# Nanobody substitutions against a Lachnospiraceae helix-turn-helix protein

The target is a helix-turn-helix protein from Lachnospiraceae, or possibly one domain of it.

Target sequence: MQIEKYIADKITFLCEKRDISKYRLSQLSGISQSSLGRIMAQENLPSLITLEKICAALGVTLSQLFSGR

Starting nanobody (both chains are numbered sequentially): QVQLVESGGGLVQAGGSLRLSCAASGSTSSILLMGWYRQAPGKQRELVAAIIRSGITSYADSVKGRFTLSRDNAKNTVYLQMNSLKPEDTAVYYCNVWADRQYWGQGTQVTVSS

Structure prediction before any mutation:
Amino acid sequence: MQIEKYIADKITFLCEKRDISKYRLSQLSGISQSSLGRIMAQENLPSLITLEKICAALGVTLSQLFSGR
Amino acid sequence: QVQLVESGGGLVQAGGSLRLSCAASGSTSSILLMGWYRQAPGKQRELVAAIIRSGITSYADSVKGRFTLSRDNAKNTVYLQMNSLKPEDTAVYYCNVWADRQYWGQGTQVTVSS
Repeated sequence: MQIEKYIADKITFLCEKRDISKYRLSQLSGISQSSLGRIMAQENLPSLITLEKICAALGVTLSQLFSGR
Repeated sequence: QVQLVESGGGLVQAGGSLRLSCAASGSTSSILLMGWYRQAPGKQRELVAAIIRSGITSYADSVKGRFTLSRDNAKNTVYLQMNSLKPEDTAVYYCNVWADRQYWGQGTQVTVSS
């Protein structure tokens, strides 16, 4: 399984669990909807800074994202 | 703090092989990802290969089947075995580690002559 798929799956799961739309995640994280779209489509590995912003919006840490905690 | 020591690189003819290594030391228990990026003149730095803590790997499409990333967890070291090298692989290769922040190696030149 590629890292891009792993990240996209984790973000999707957290959004579904928290009932947060892609639009709302964009607002909370400051990441554009187009950038989130590319991440969810597994087109590239996001930057660490981008992932930090997404994690903050979803109420998790980077360590939790990579370890399921 | 994480320190990186890169080795490998050099000049090789097309079709040849090189092996890069990157050893991480210091506060290594926080490492989330280790890998390699490359930057050719006039181009943006791009991901070549990376491995996360669980052992899941990613490769750029341009290197799949030719490059192999491996990890020695006891030494916190990753190796990039580069086979069937092409002139298009010519770039500066940077070790990259994600931990408390991103860490970058000094870069090592790989030059593939035709």

Every structure and outcome here is a computed prediction, with no binding measurements behind it.

## Trial 1: Arg53→Ile and Trp98→Tyr

The binder's Arg53, in CDR2, grazes target Ser63 and Phe66. Trp98, in CDR3, lies against target Leu45, Ser47, Leu48, Leu51 and Phe66. With both replaced, predicted affinity rises, and this becomes the working design.

Ile53 packs against target Phe66, while Tyr98 keeps the Ser47 and Leu48 contacts and hydrogen-bonds to the Pro46 backbone. The binder's Leu33 now meets target Leu45 and Phe66, and its Gln102 bonds to the target's Leu48 backbone. Isoleucine plausibly suits a phenyl ring, and the smaller tyrosine may let its neighbors settle closer, but the two effects cannot be separated.

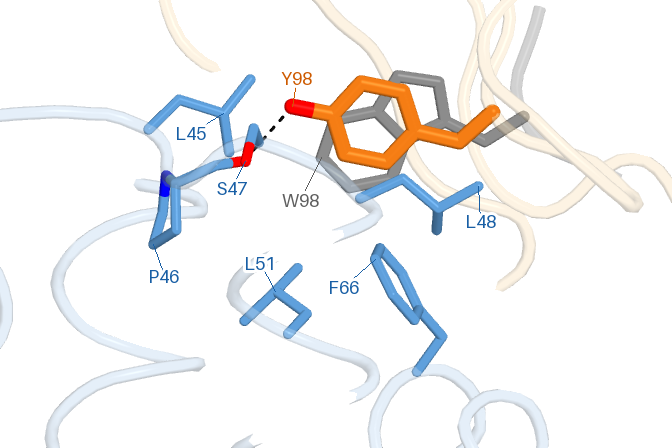
Trp98→Tyr near target Pro46, Ser47 and Leu48, with the old side chain gray, the new one orange and target residues blue. Here and below, any dashes link polar atoms that lie close in one sampled model; only those that persist from model to model count as bonds in the text.

## Trial 2: Ala99→Ser and Gln102→Glu

Both CDR3 residues face target Leu48: Ala99 brushes it, and Gln102 rests on it and bonds to its backbone. Predicted affinity falls sharply, and the pair is dropped. No reliable binding arrangement emerges. Added polarity beside a leucine could be responsible, though neither substitution is isolated.

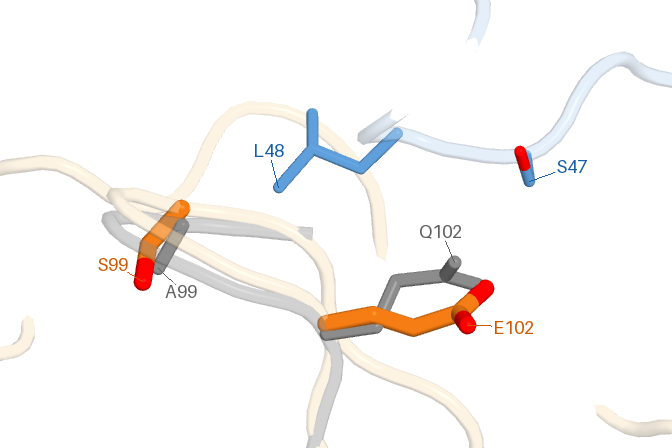
Gln102→Glu and Ala99→Ser, overlaid on the earlier pose beside target Ser47 and Leu48.

## Trial 3: Ile53→Leu and Ile56→Thr

In CDR2, Ile53 contacts target Phe66, and Ile56 covers target Met1, Gln2, Ile3 and Tyr6. The result is a large fall in predicted affinity, with the nanobody's placement uncertain. Threonine offers less nonpolar surface to the start of the target chain, and leucine's different branching may fit the ring less well.

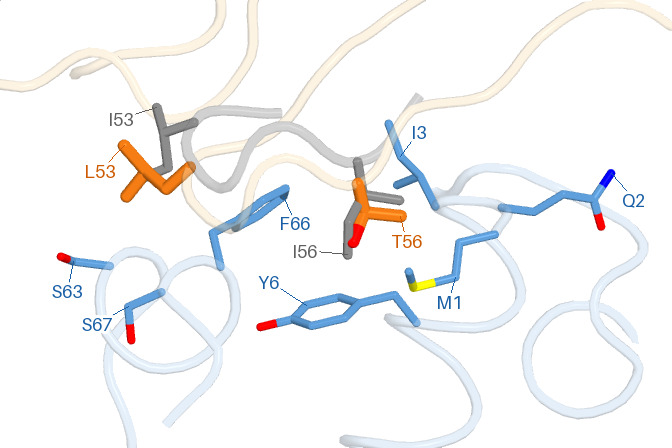
Ile56→Thr and Ile53→Leu with target Ile3, Tyr6 and Phe66.

## Trial 4: Ile53→Phe and Tyr98→Gln

Ile53 sits on target Phe66, while Tyr98 bonds to the target's Pro46 backbone and lies along Ser47 and Leu48. Here predicted affinity falls steeply, and the model finds no convincing complex. Glutamine can hydrogen-bond but lacks a ring's packing surface, and phenylalanine may crowd position 53.

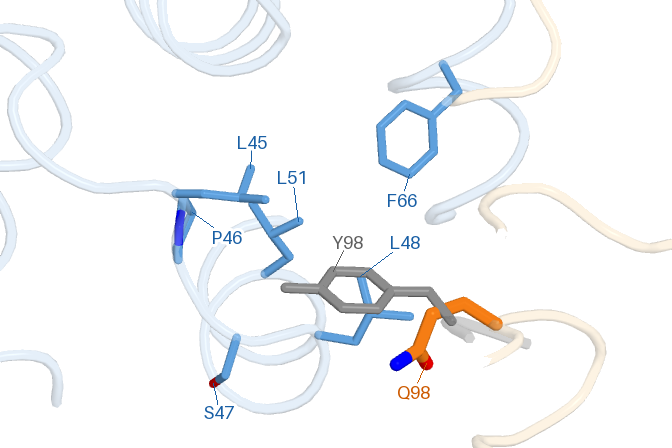
Tyr98→Gln near target Pro46, Ser47 and Leu48.

## Trial 5: Ile51→Lys and Tyr98→Arg

Ile51 in CDR2 only skims target Ile3, whereas Tyr98 engages the target from Pro46 to Leu48. Predicted affinity falls a long way, leaving no dependable contacts to inspect. Two flexible, positively charged side chains are probably a poor match for this largely nonpolar surface.

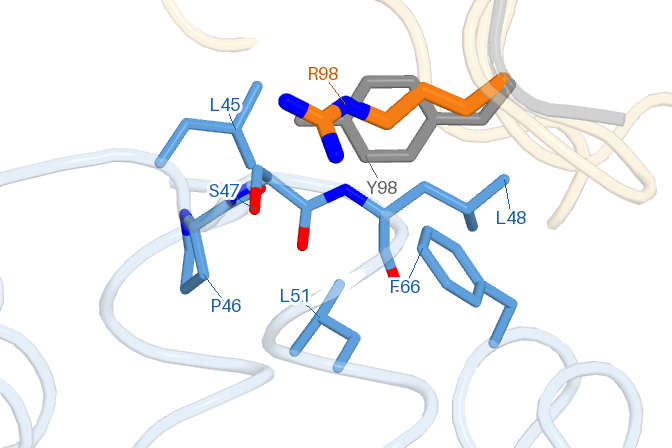
Tyr98→Arg, overlaid on the earlier pose near target Pro46 and Leu48.

## Trial 6: Ala50→Met and Ile51→Leu

These CDR2 neighbors each make marginal contact with target Ile3. Swapping them brings a large fall in predicted affinity and an unresolved binding mode. Such light contacts do not explain the loss, although methionine may need more room than alanine leaves.

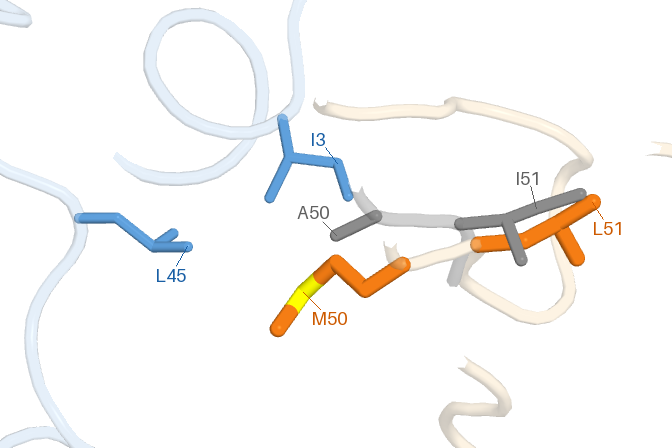
Ala50→Met and Ile51→Leu with target Ile3 and Leu45.

## Trial 7: Leu32→Thr and Ile51→Val

Leu32 in CDR1 nestles against target Leu62 and Phe66, and Ile51 is at the edge of target Ile3. Predicted affinity falls heavily, and the docking becomes unreliable. The shorter, more polar threonine may leave the Leu62 and Phe66 patch poorly covered, while valine's share is unknown.

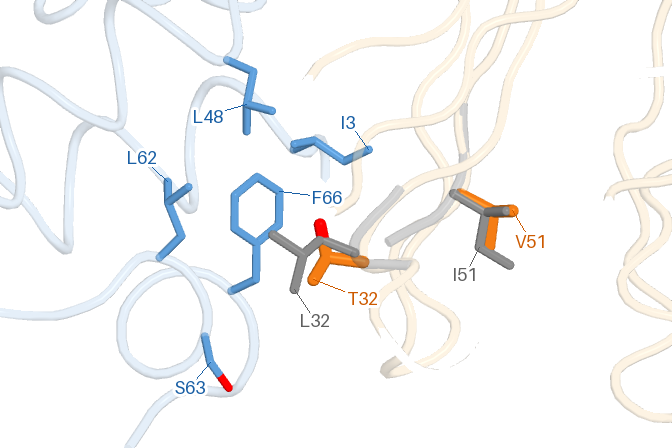
Leu32→Thr and Ile51→Val, overlaid on the earlier pose with target Ile3, Leu62 and Phe66.

## Trial 8: Leu33→Phe and Asp100→Glu

Leu33 in CDR1 spans target Leu45 and Phe66. Asp100 in CDR3 lightly touches target Leu48 and Glu52. Together the substitutions make predicted affinity fall far, with no trustworthy complex. A rigid ring may not fit leucine's space, and the longer glutamate could bring its charge nearer the target's Glu52.

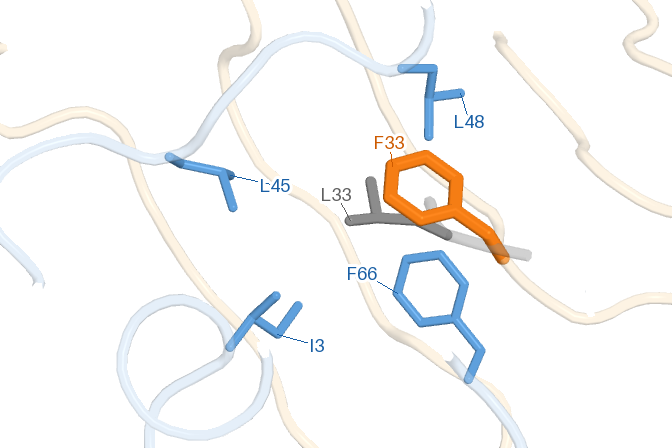
Leu33→Phe near target Leu45 and Phe66.

## Trial 9: Ser58→Met and Gln102→Phe

Ser58 in CDR2 touches target Ile3 and hydrogen-bonds to both its backbone and Glu4. Gln102 bonds to the target's Leu48 backbone. Predicted affinity falls markedly, and the nanobody has no clear placement. Neither new side chain can reproduce those hydrogen bonds, which likely outweighs any extra hydrophobic surface.

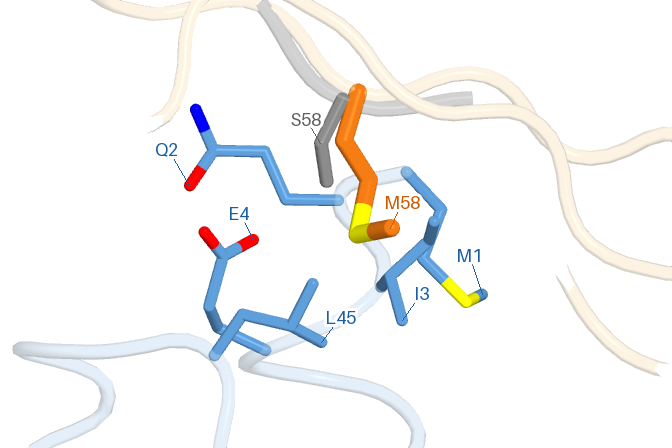
Ser58→Met, overlaid on the earlier pose beside target Ile3 and Glu4.

## Trial 10: Ile51→Leu and Ile52→Met

Ile51 is peripheral to target Ile3, but its CDR2 neighbor Ile52 contacts target Ile3, Tyr6 and Phe66. A steep fall in predicted affinity follows, and the interface cannot be modelled with confidence. Both replacements are hydrophobic, so shape may be what matters, whether against the target or within the nanobody.

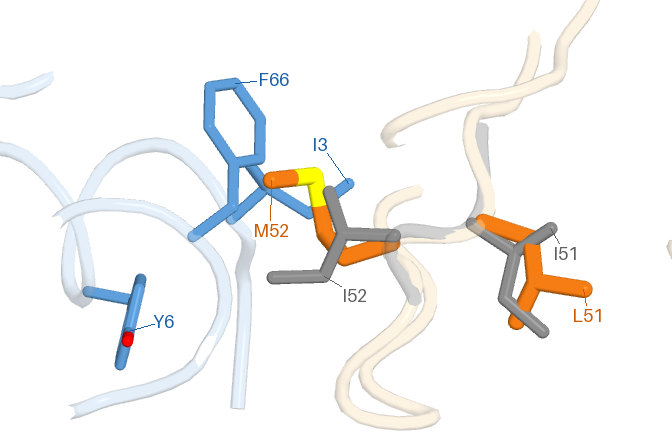
Ile52→Met and Ile51→Leu, overlaid on the earlier pose with target Ile3, Tyr6 and Phe66.

## Trial 11: Ile53→Glu and Tyr98→Phe

Ile53 leans on target Phe66, and Tyr98 supplies the bond to the target's Pro46 backbone. Predicted affinity falls substantially, without a credible bound structure. Phenylalanine keeps the ring but loses the hydroxyl. Because glutamate also puts a charge beside target Phe66, this does not establish the hydroxyl's own worth.

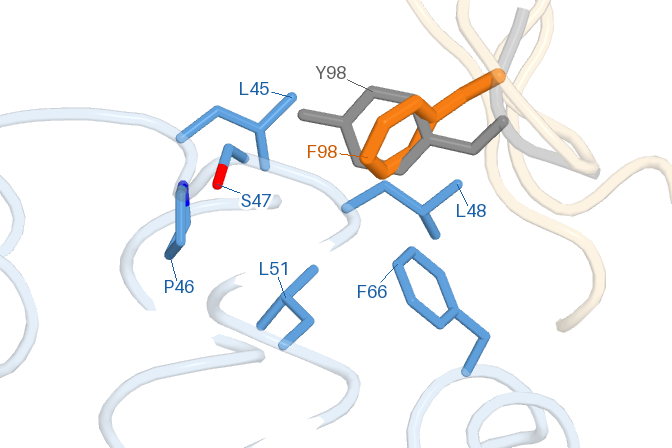
Tyr98→Phe near target Pro46, Ser47 and Leu48.

## Trial 12: Leu33→Met and Arg101→Gln

Leu33 bridges target Leu45 and Phe66, while Arg101 in CDR3 just reaches target Leu48. Predicted affinity falls by a wide margin.

This time the contacts can be read. Met33 keeps target Leu45 but trades Phe66 for Ile3, and Gln101 still only grazes target Leu48. The binder's Gln102 also loses its backbone hydrogen bond. Methionine may shift the fit enough to disturb CDR3, though Gln101 could contribute.

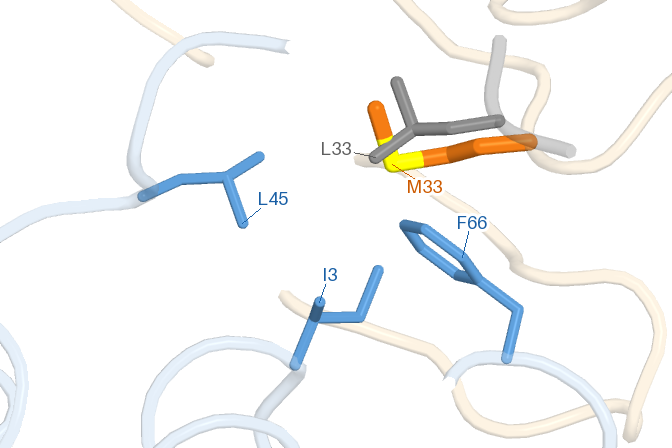
Leu33→Met with target Ile3, Leu45 and Phe66.

## Trial 13: Tyr98→Asp and Ala99→Asp

Tyr98 lies along target Pro46, Ser47 and Leu48, with Ala99 at the fringe of that leucine. For this pair, predicted affinity falls greatly and no binding mode stands out. Adjacent carboxylates would probably be costly to bury here, and aspartate is too short to replace the ring.

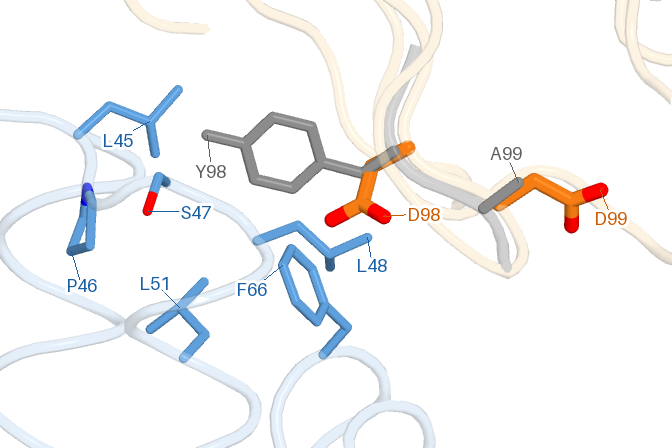
Tyr98→Asp and Ala99→Asp, overlaid on the earlier pose near target Ser47 and Leu48.

## Trial 14: Leu33→Gly and Tyr98→Thr

Between them, Leu33 and Tyr98 cover target Leu45 through Leu48, plus Phe66. The fall in predicted affinity is large, and the complex is poorly defined. Glycine removes a side chain, and threonine's hydroxyl has far less reach than tyrosine's, so the center of the interface is probably left hollow.

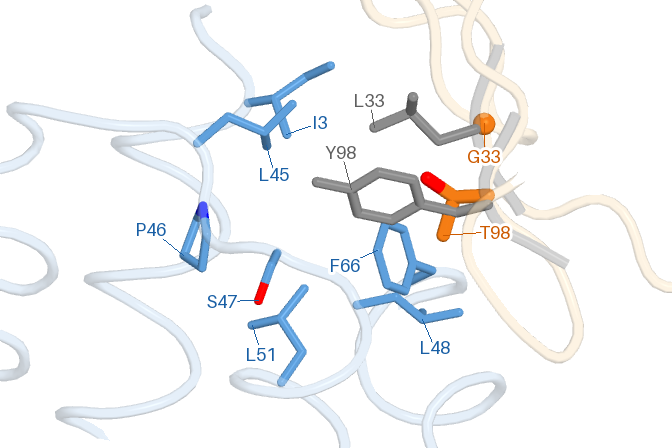
Tyr98→Thr and Leu33→Gly, overlaid on the earlier pose with target Leu45, Pro46 and Phe66.

## Trial 15: Leu32→Ile and Thr57→Arg

Leu32 meets target Leu62 and Phe66, and Thr57 in CDR2 skirts target Met1, Gln2 and Ile3. Predicted affinity falls sharply, with the nanobody's orientation in doubt. Isoleucine may not reach the patch as leucine does, or arginine may be too bulky near the target's N-terminus.

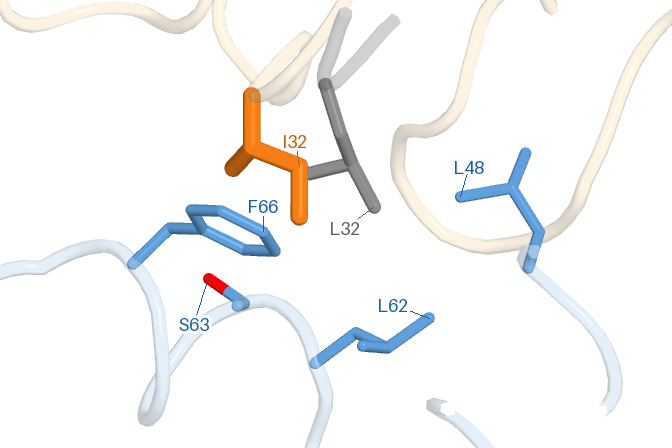
Leu32→Ile near target Leu62 and Phe66.

## Trial 16: Ser58→Asp and Tyr59→Ser

Ser58 bonds to target Glu4 and the Ile3 backbone, while its neighbor Tyr59 brushes target Gln2. Changing both makes predicted affinity fall steeply and leaves the interface uncertain. Aspartate would likely repel the target's Glu4, and losing tyrosine may weaken the support for CDR2.

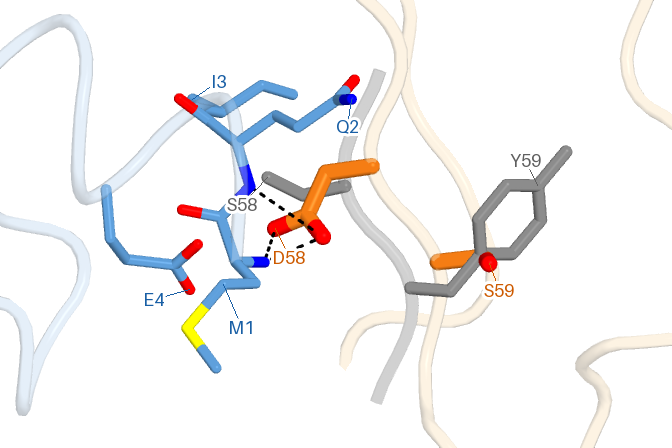
Ser58→Asp and Tyr59→Ser with target Gln2, Ile3 and Glu4.

## Trial 17: Leu32→Asn and Leu33→Phe

Both CDR1 leucines contact target Phe66, with Leu32 also on target Leu62 and Leu33 on target Leu45. Predicted affinity falls far, and no persuasive docking appears. A polar amide and a bulkier ring may each spoil the fit around that phenylalanine.

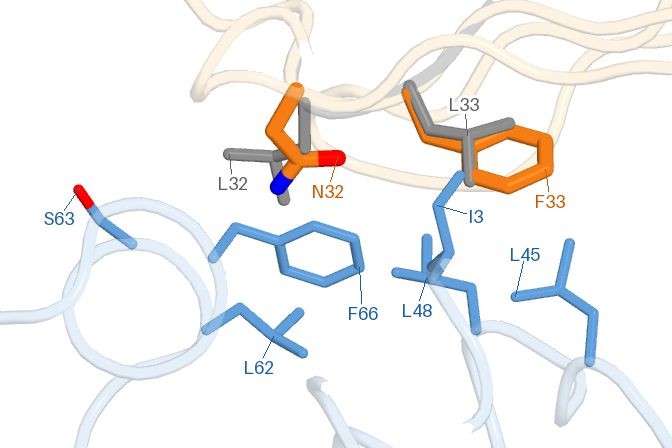
Leu33→Phe and Leu32→Asn, overlaid on the earlier pose with target Leu45, Leu62 and Phe66.

## Trial 18: Arg101→Gly and Gln102→Glu

Arg101 makes glancing contact with target Leu48, and Gln102 both rests on that residue and bonds to its backbone. Predicted affinity rises, and both substitutions enter the working design.

Gly101 remains peripheral, Glu102 preserves both interactions, and the binder's Tyr98 gains contact with target Leu51. A carboxylate is a good acceptor for a backbone NH, and glycine may let CDR3 settle closer. Glu102 was also present in trial 2's large loss, so its effect may depend on its neighbors, or Ser99 may have caused that loss.

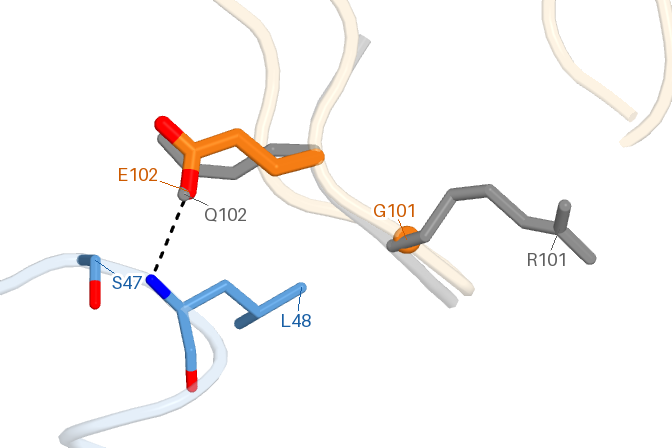
Gln102→Glu and Arg101→Gly beside target Ser47 and Leu48.

## The final design

The best design overall carries Arg53→Ile, Trp98→Tyr, Arg101→Gly and Gln102→Glu. Its predicted affinity is far above the starting nanobody's, and its modelled interface is moderately confident.

Final sequence: QVQLVESGGGLVQAGGSLRLSCAASGSTSSILLMGWYRQAPGKQRELVAAIIISGITSYADSVKGRFTLSRDNAKNTVYLQMNSLKPEDTAVYYCNVYADGEYWGQGTQVTVSS

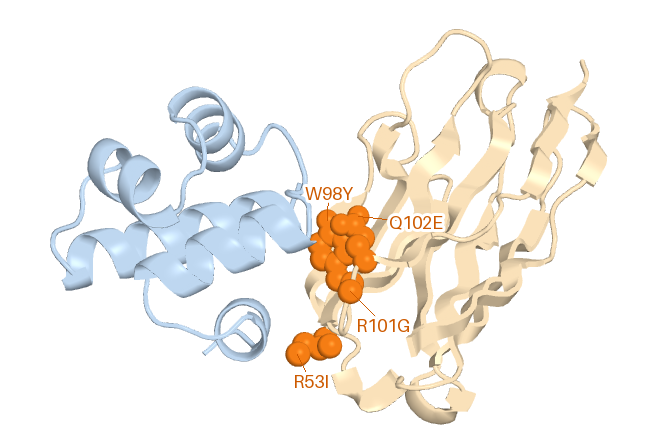
The whole final complex, with the target pale blue, the binder pale orange and side chains that differ from the start as orange spheres.

## What this target wants from a binder

The predictions favor aliphatic side chains around target Phe66, supplied by the binder's Leu32, Leu33, Ile52 and Ile53. Binder Ile52 and Ile56 cover target Ile3 and Tyr6, while Leu33 and framework Leu47 meet target Leu45.

They also favor hydrogen bonds to the target's backbone: from a small serine at binder position 58 to Ile3 (and also to Glu4), from tyrosine at 98 to Pro46, and from glutamate or glutamine at 102 to Leu48. Glutamate is favored when paired with Gly101.

They disfavor charged or small polar replacements at the hydrophobic contacts, loss of the ring at 98, and bulk or negative charge at 58. Even conservative swaps in CDR1 and CDR2 accompany large predicted losses. Since every trial changes two residues, these preferences are inferred from pairs.